Q: The target is an Hpt domain protein from Desulfovibrionaceae, possibly one domain of a longer chain: MEAPVRPLPSPVTVDGDLRPIFGRFLDIQRGQIEALGNALVAGDQGTAVLLAHTVRGAAATYQLPEAAAVAAAIEEQARGRNLAPAAPLVDVLRRYFREVEVVFRDERERTDGPVAARTENP

The starting minibinder is: SRERLLRAIRRVLLEPFSAVMGPEEAEIVVNVEMRRFERVESGREFRELFEYAVGAAGLYRDDVLSYFTPEERRLLEEALR

The two are predicted to dock like this:
Amino acid sequence: MEAPVRPLPSPVTVDGDLRPIFGRFLDIQRGQIEALGNALVAGDQGTAVLLAHTVRGAAATYQLPEAAAVAAAIEEQARGRNLAPAAPLVDVLRRYFREVEVVFRDERERTDGPVAARTENP
Amino acid sequence: SRERLLRAIRRVLLEPFSAVMGPEEAEIVVNVEMRRFERVESGREFRELFEYAVGAAGLYRDDVLSYFTPEERRLLEEALR
Repeated sequence: MEAPVRPLPSPVTVDGDLRPIFGRFLDIQRGQIEALGNALVAGDQGTAVLLAHTVRGAAATYQLPEAAAVAAAIEEQARGRNLAPAAPLVDVLRRYFREVEVVFRDERERTDGPVAARTENP
Repeated sequence: SRERLLRAIRRVLLEPFSAVMGPEEAEIVVNVEMRRFERVESGREFRELFEYAVGAAGLYRDDVLSYFTPEERRLLEEALR
């Protein structure tokens, strides 16, 4: 799984209950990733570690484990003061959050309804 | 005991998420996360999921682990094994 020129895997499938809030999540991550890149360029290790940790957790929460893994690698680089080598990894995340296509899996964990709302037919 | 641990995880995650994204979104995110915890069947998967969930909460709150009570932390340590 190496993105020679391309971003991480897309499309990705996530829990359908996330649909109403996924767009905002992506917008937030895009901003955080830009701030992360800026922190790396500025040599601001503390901010870079914090932002990488943040993106890692948010990506995991929204079921994007590959993005979380890249963020974890950035976090590790930043903790080791390898700020310049982390920049290509930020580019991977930047592209990913800009371009990812998301497929929302049915809400069956909550409503057990695959497509049409099941509770409509009691 | 597993049920008690999951309630503790929910409680610890919900407040920091609510502070940032508002209570409705936080509830959605936390509920989805808790269902993932419920589906996890190995300690390794639980540890991975927990570490990422705490990482997400860590954006919004320092020392998230300190918000577990001593008994809850004991349960957590058993589950992370």

How does it sit on the target?

A: It has no reliably predicted placement, so no contacts can be assigned. Every structure and binding outcome here comes from a prediction of the interface, not from a measurement.

Q: Taking that design as the reference, would I28→K + E51→Q, in binder helices 2 and 3, strengthen its grip?

A: No, the predicted grip weakens. The candidate has no settled position either, so contacts cannot explain the loss.

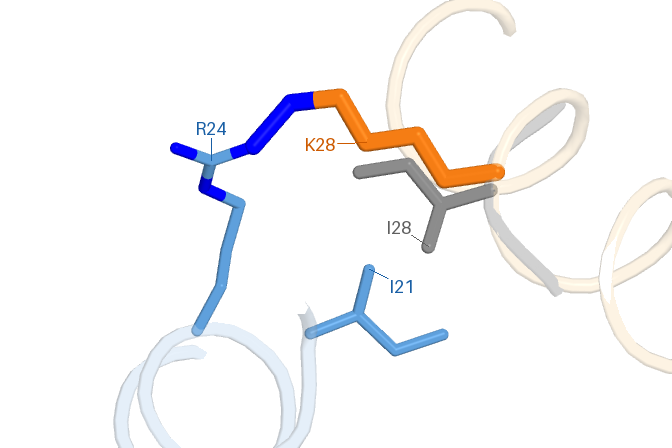
Binder I28→K near target I21 and R24, with the old binder laid onto the new pose, the old side chain gray, the new one orange and target residues blue. Here and below, any dashes link polar atoms that lie close in one sampled model; the description keeps to bonds found in a majority of the models.

Q: Does I28→K + Y52→E, the latter in helix 3, reduce the binder's affinity?

A: Yes, it reduces the predicted affinity, and the placement remains uncertain. Both candidates share K28, but neither isolates it.

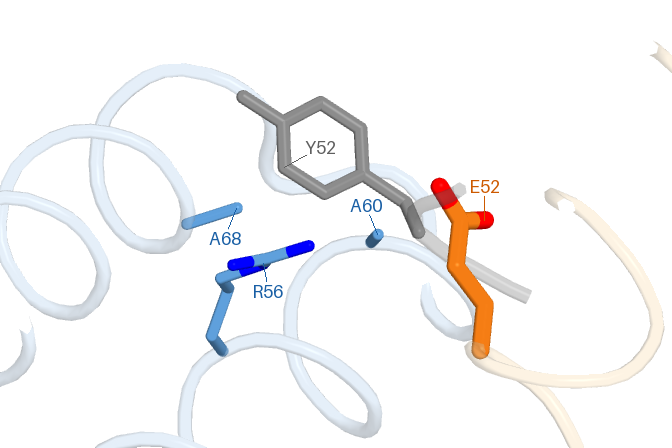
Binder Y52→E with target R56, A60 and A68.

Q: Characterise the binding outcome of E25→M + E33→R, both in helix 2.

A: Impaired binding is predicted. Two acidic side chains are gone, but without a dependable pose neither change can be blamed.

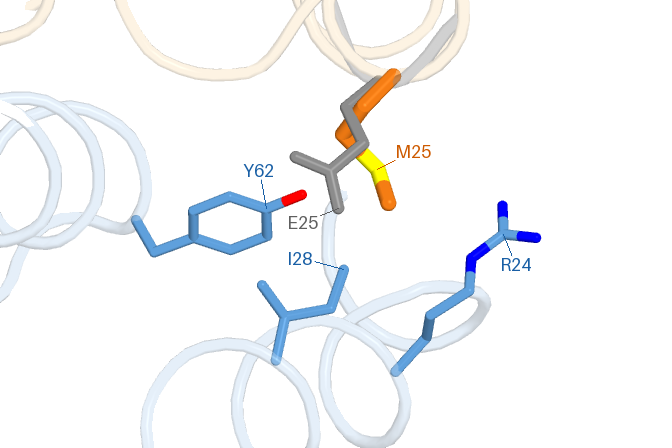
Binder E25→M near target R24, I28 and Y62, with the old binder laid onto the new pose.

Q: If you tried E25→D alone, what outcome would you anticipate?

A: A large predicted improvement, making this the reference. The binder now takes a definite position, with D25 resting against target I21 and forming a salt bridge to target R24. Aspartate keeps glutamate's charge but is one methylene shorter, which may hold the carboxylate by the arginine with less flexibility to lose.

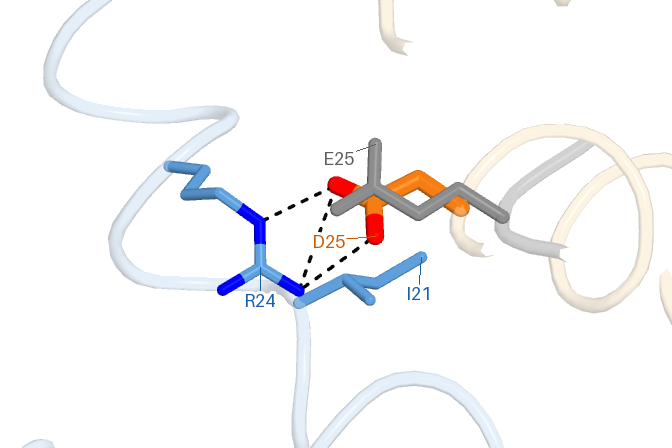
Binder E25→D with target I21 and R24.

Q: In that pose, binder R35 forms salt bridges with target D15 and D17, while binder Y52 lies against target R56 and A60 and hydrogen-bonds to the former. How's binding affected by R35→E + Y52→F?

A: Very negatively, in the prediction, and the defined pose is lost. Glutamate would face two like charges, and phenylalanine lacks tyrosine's hydrogen-bonding hydroxyl. Repulsion is a plausible cause, though the two changes are not separated.

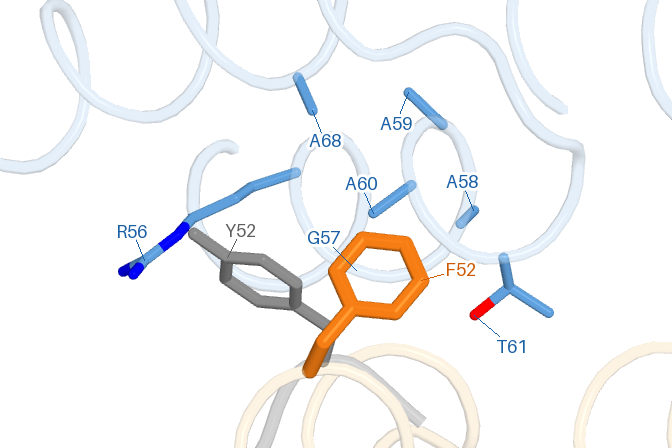
Binder Y52→F, laid onto the earlier pose, with target residues including R56, G57 and A60.

Q: Binder E48, in helix 3, has no consistent contact with the target. Would E48→R tighten or loosen the grip?

A: It is expected to loosen it greatly. R48 finds no regular partner either, so the contacts leave the cost of this charge reversal unexplained.

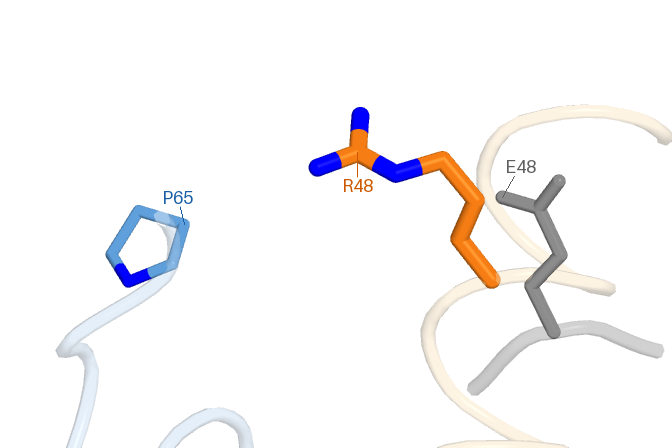
Binder E48→R with target P65.

Q: Binder L59, in a loop, hydrogen-bonds through its backbone to target H53. Would L59→I strengthen the grip?

A: No, the modelled grip weakens. I59 loses that bond, and the interface shifts. Binder F17 and V29 settle against target T61, while binder Y52 stops packing against target R56 and bonds to the backbone of target A60, which binder R36 releases. Isoleucine branches close to the main chain and may distort the loop.

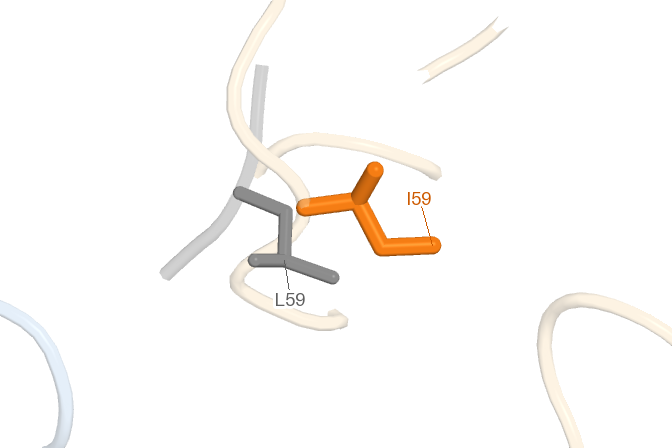
Binder L59→I, with the old binder laid onto the new pose and no target residue near enough to draw.

Q: Binder Y52 still touches target R56 and A60 in the reference. Does Y52→N reduce affinity?

A: No, it raises the predicted affinity greatly, and N52 joins D25 in the reference. The asparagine keeps the contact with target A60 and gives up those with R56. A compact, neutral side chain may let helix 3 seat more comfortably, which could be worth more than the lost hydrogen bond.

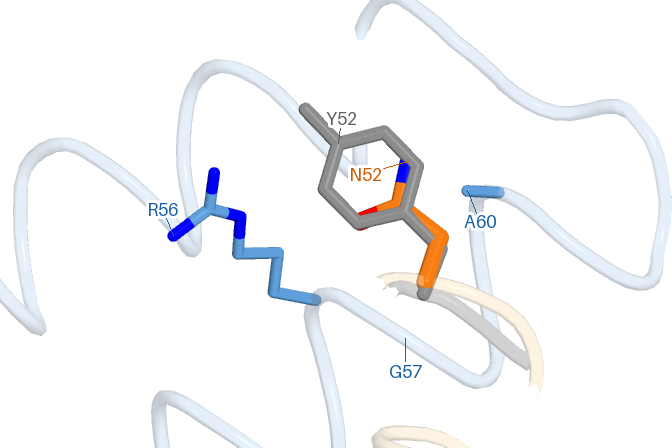
Binder Y52→N with target R56, G57 and A60.

Q: With N52 in place, binder E48 still has no lasting target contact. Characterise the outcome of E48→R now.

A: Essentially unchanged binding is predicted, so the reference stays. R48 again engages nothing consistently. The same change is very costly alongside Y52, so its effect depends on the rest of the binder.

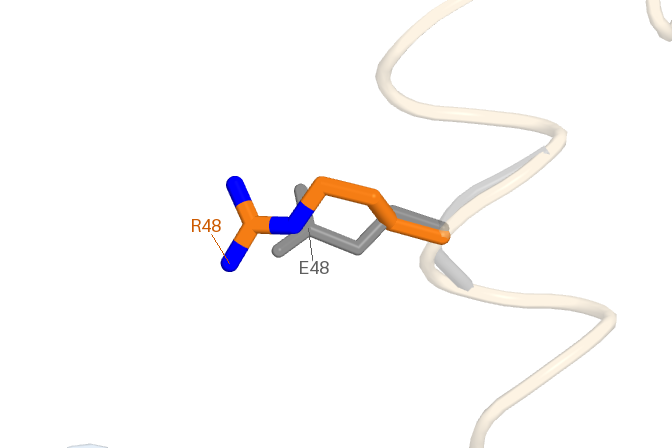
Binder E48→R, with no target residue close enough to show.

Q: Binder A57, also in helix 3, has no regular target partner either. What would you anticipate from E48→R + A57→L?

A: An improvement in predicted binding, and both changes enter the reference. R48 just grazes target N121 and P122, L57 makes no stable target contact, and binder I28 gains packing against target L18. Since R48 alone is neutral here, L57 seems to make the difference, alone or together with it, perhaps by adjusting how the binder's helices fit together.

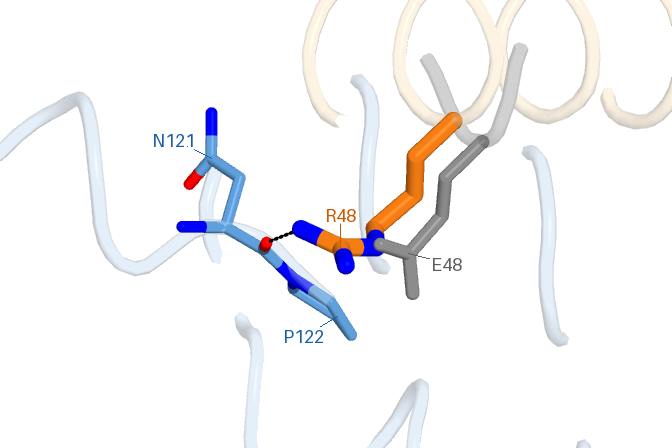
Binder E48→R with target N121 and P122.

Q: Binder R36, in helix 2, hydrogen-bonds to the backbone of target A60. How's binding affected by R36→Y?

A: Negatively, as computed. Y36 leans on target Q63 and hydrogen-bonds to it, but the A60 bond is gone. Arginine's long, flexible side chain probably reaches that backbone in a way the rigid ring cannot.

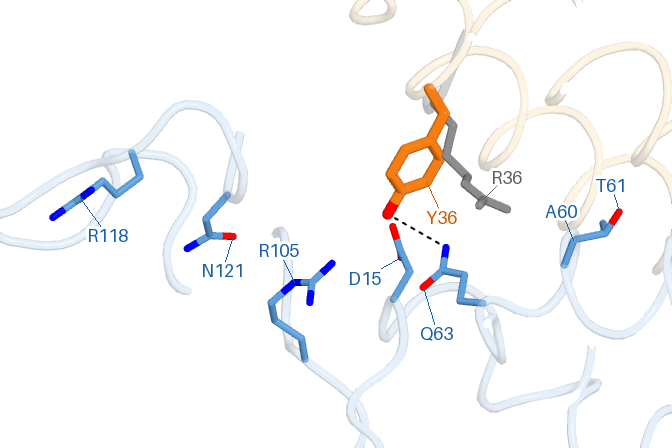
Binder R36→Y with target residues including A60, T61 and Q63.

Q: Binder E33 only brushes target T61. Would E33→R alone tighten or loosen the grip?

A: Loosen it sharply, the prediction says, leaving no trustworthy pose. So light a contact hardly explains that. One possibility is that another arginine near binder R35, R36 and R39 crowds helix 2 with positive charge.

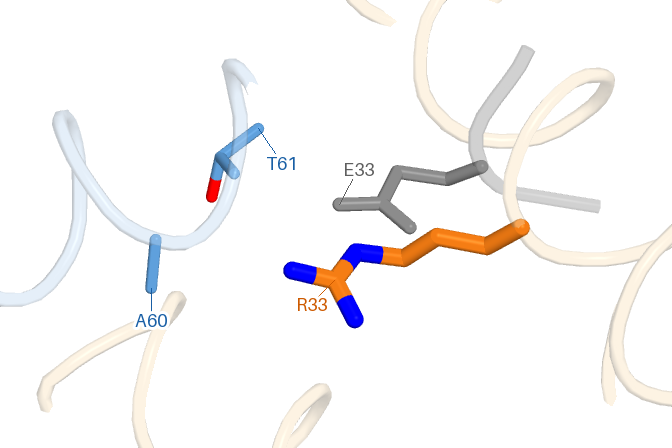
Binder E33→R with target A60 and T61.

Q: Binder R35 still pairs with target D15 and D17. Would R35→Y strengthen the grip?

A: No, the predicted grip is far weaker, and the binder loses its clear placement. Tyrosine cannot form those salt bridges. Together with the candidate carrying E35, this suggests that the two aspartates need a positive partner, and that merely avoiding repulsion is not enough.

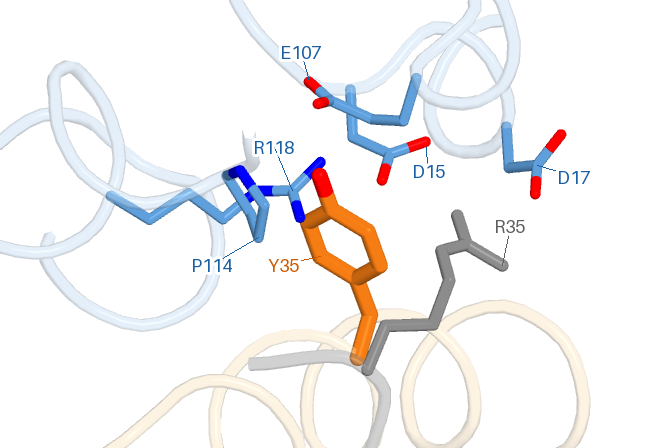
Binder R35→Y, laid onto the earlier pose, with target residues including D15 and D17.

Q: Binder E15, in helix 1, makes no persistent target contact, while R36 bonds to the backbone of target A60. Does E15→K + R36→K reduce affinity?

A: Yes, the computed affinity falls. K15 stays unengaged, and K36 hydrogen-bonds to the backbones of target A60 and T61, so the contacts show no obvious loss. Lysine may be an imperfect substitute for arginine, or the charge reversal in helix 1 may be responsible.

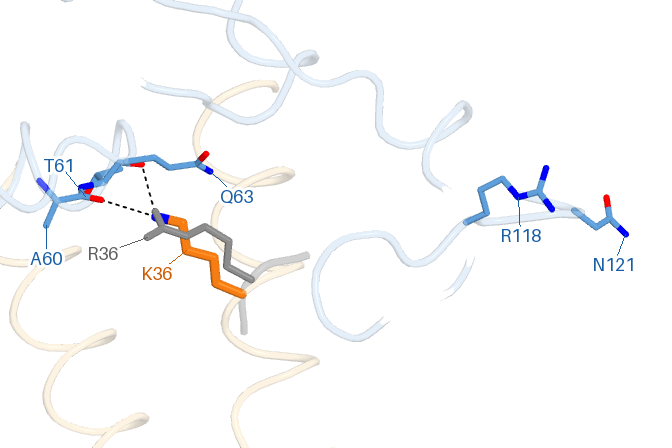
Binder R36→K with target residues including A60, T61 and Q63.

Q: Neither binder S42, in a loop, nor L49, in helix 3, keeps contact with the target. Characterise the outcome of S42→T + L49→I.

A: Predicted binding is about the same, and the changes are not kept. Neither new residue engages the target steadily, which is probably why these conservative swaps matter so little.

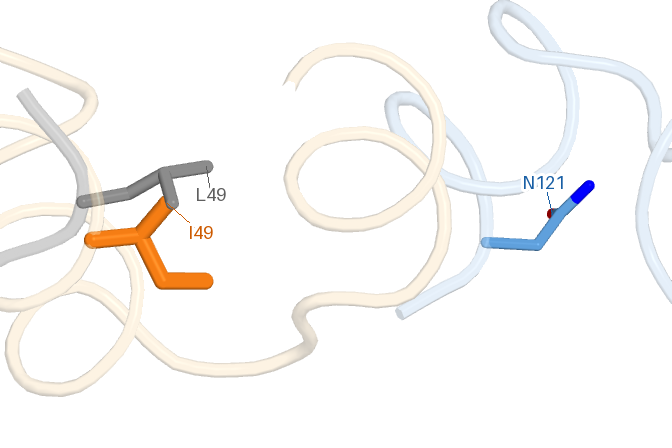
Binder L49→I with target N121.

Q: Binder Y60, in the loop after helix 3, lies against target H53 and hydrogen-bonds to target R79, while binder R36 holds the backbone of target A60. What would you anticipate from R36→Y + Y60→T?

A: A steep decline in predicted binding. Y36 hydrogen-bonds to target D15 and Q63, but T60 keeps neither of the tyrosine's contacts. Binder I28 also leaves target L18, and binder L59 loses its bond to target H53. The drop exceeds that of R36→Y alone, suggesting that threonine is too short to anchor this loop.

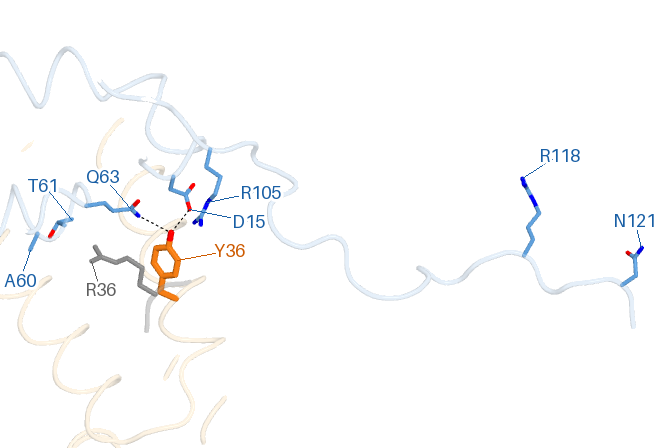
Binder R36→Y with target residues including D15, A60 and Q63.

Q: Which design comes out best overall?

A: The one carrying E25→D + E48→R + Y52→N + A57→L, which has a confidently modelled interface and far better predicted binding than the start: SRERLLRAIRRVLLEPFSAVMGPEDAEIVVNVEMRRFERVESGREFRRLFENAVGALGLYRDDVLSYFTPEERRLLEEALR

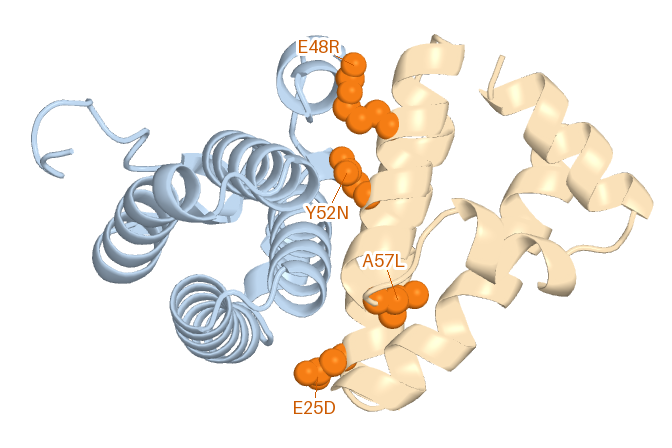
The whole final complex, with the target pale blue, the binder pale orange and the side chains that differ from the start as orange spheres.

Q: What does this target want from a binder?

A: The predictions favor a helix 2 with a hydrophobic strip flanked by matched charges. Binder I28, V29 and V32 cover target L18, I21 and Y62. At one end, the short acid D25 meets target R24. At the other, binder R35 pairs with target D15 and D17, and binder R36 reaches the backbone of target A60. Binder R39 pairs with target E107, despite the like charge of target R118 nearby.

Along helix 3, they favor compact side chains facing the target, with N52 on target A60 and A56 on target G57 and A58. Binder L57, in the company of R48, appears to help indirectly. In the following loop, leucine at 59 preserves the backbone bond to target H53, and tyrosine at 60 spans target H53 and R79.

They disfavor losing the positive charge at binder position 35, arginine at 33, tyrosine at 36 or 52, isoleucine at 59 and, probably, a small side chain at 60.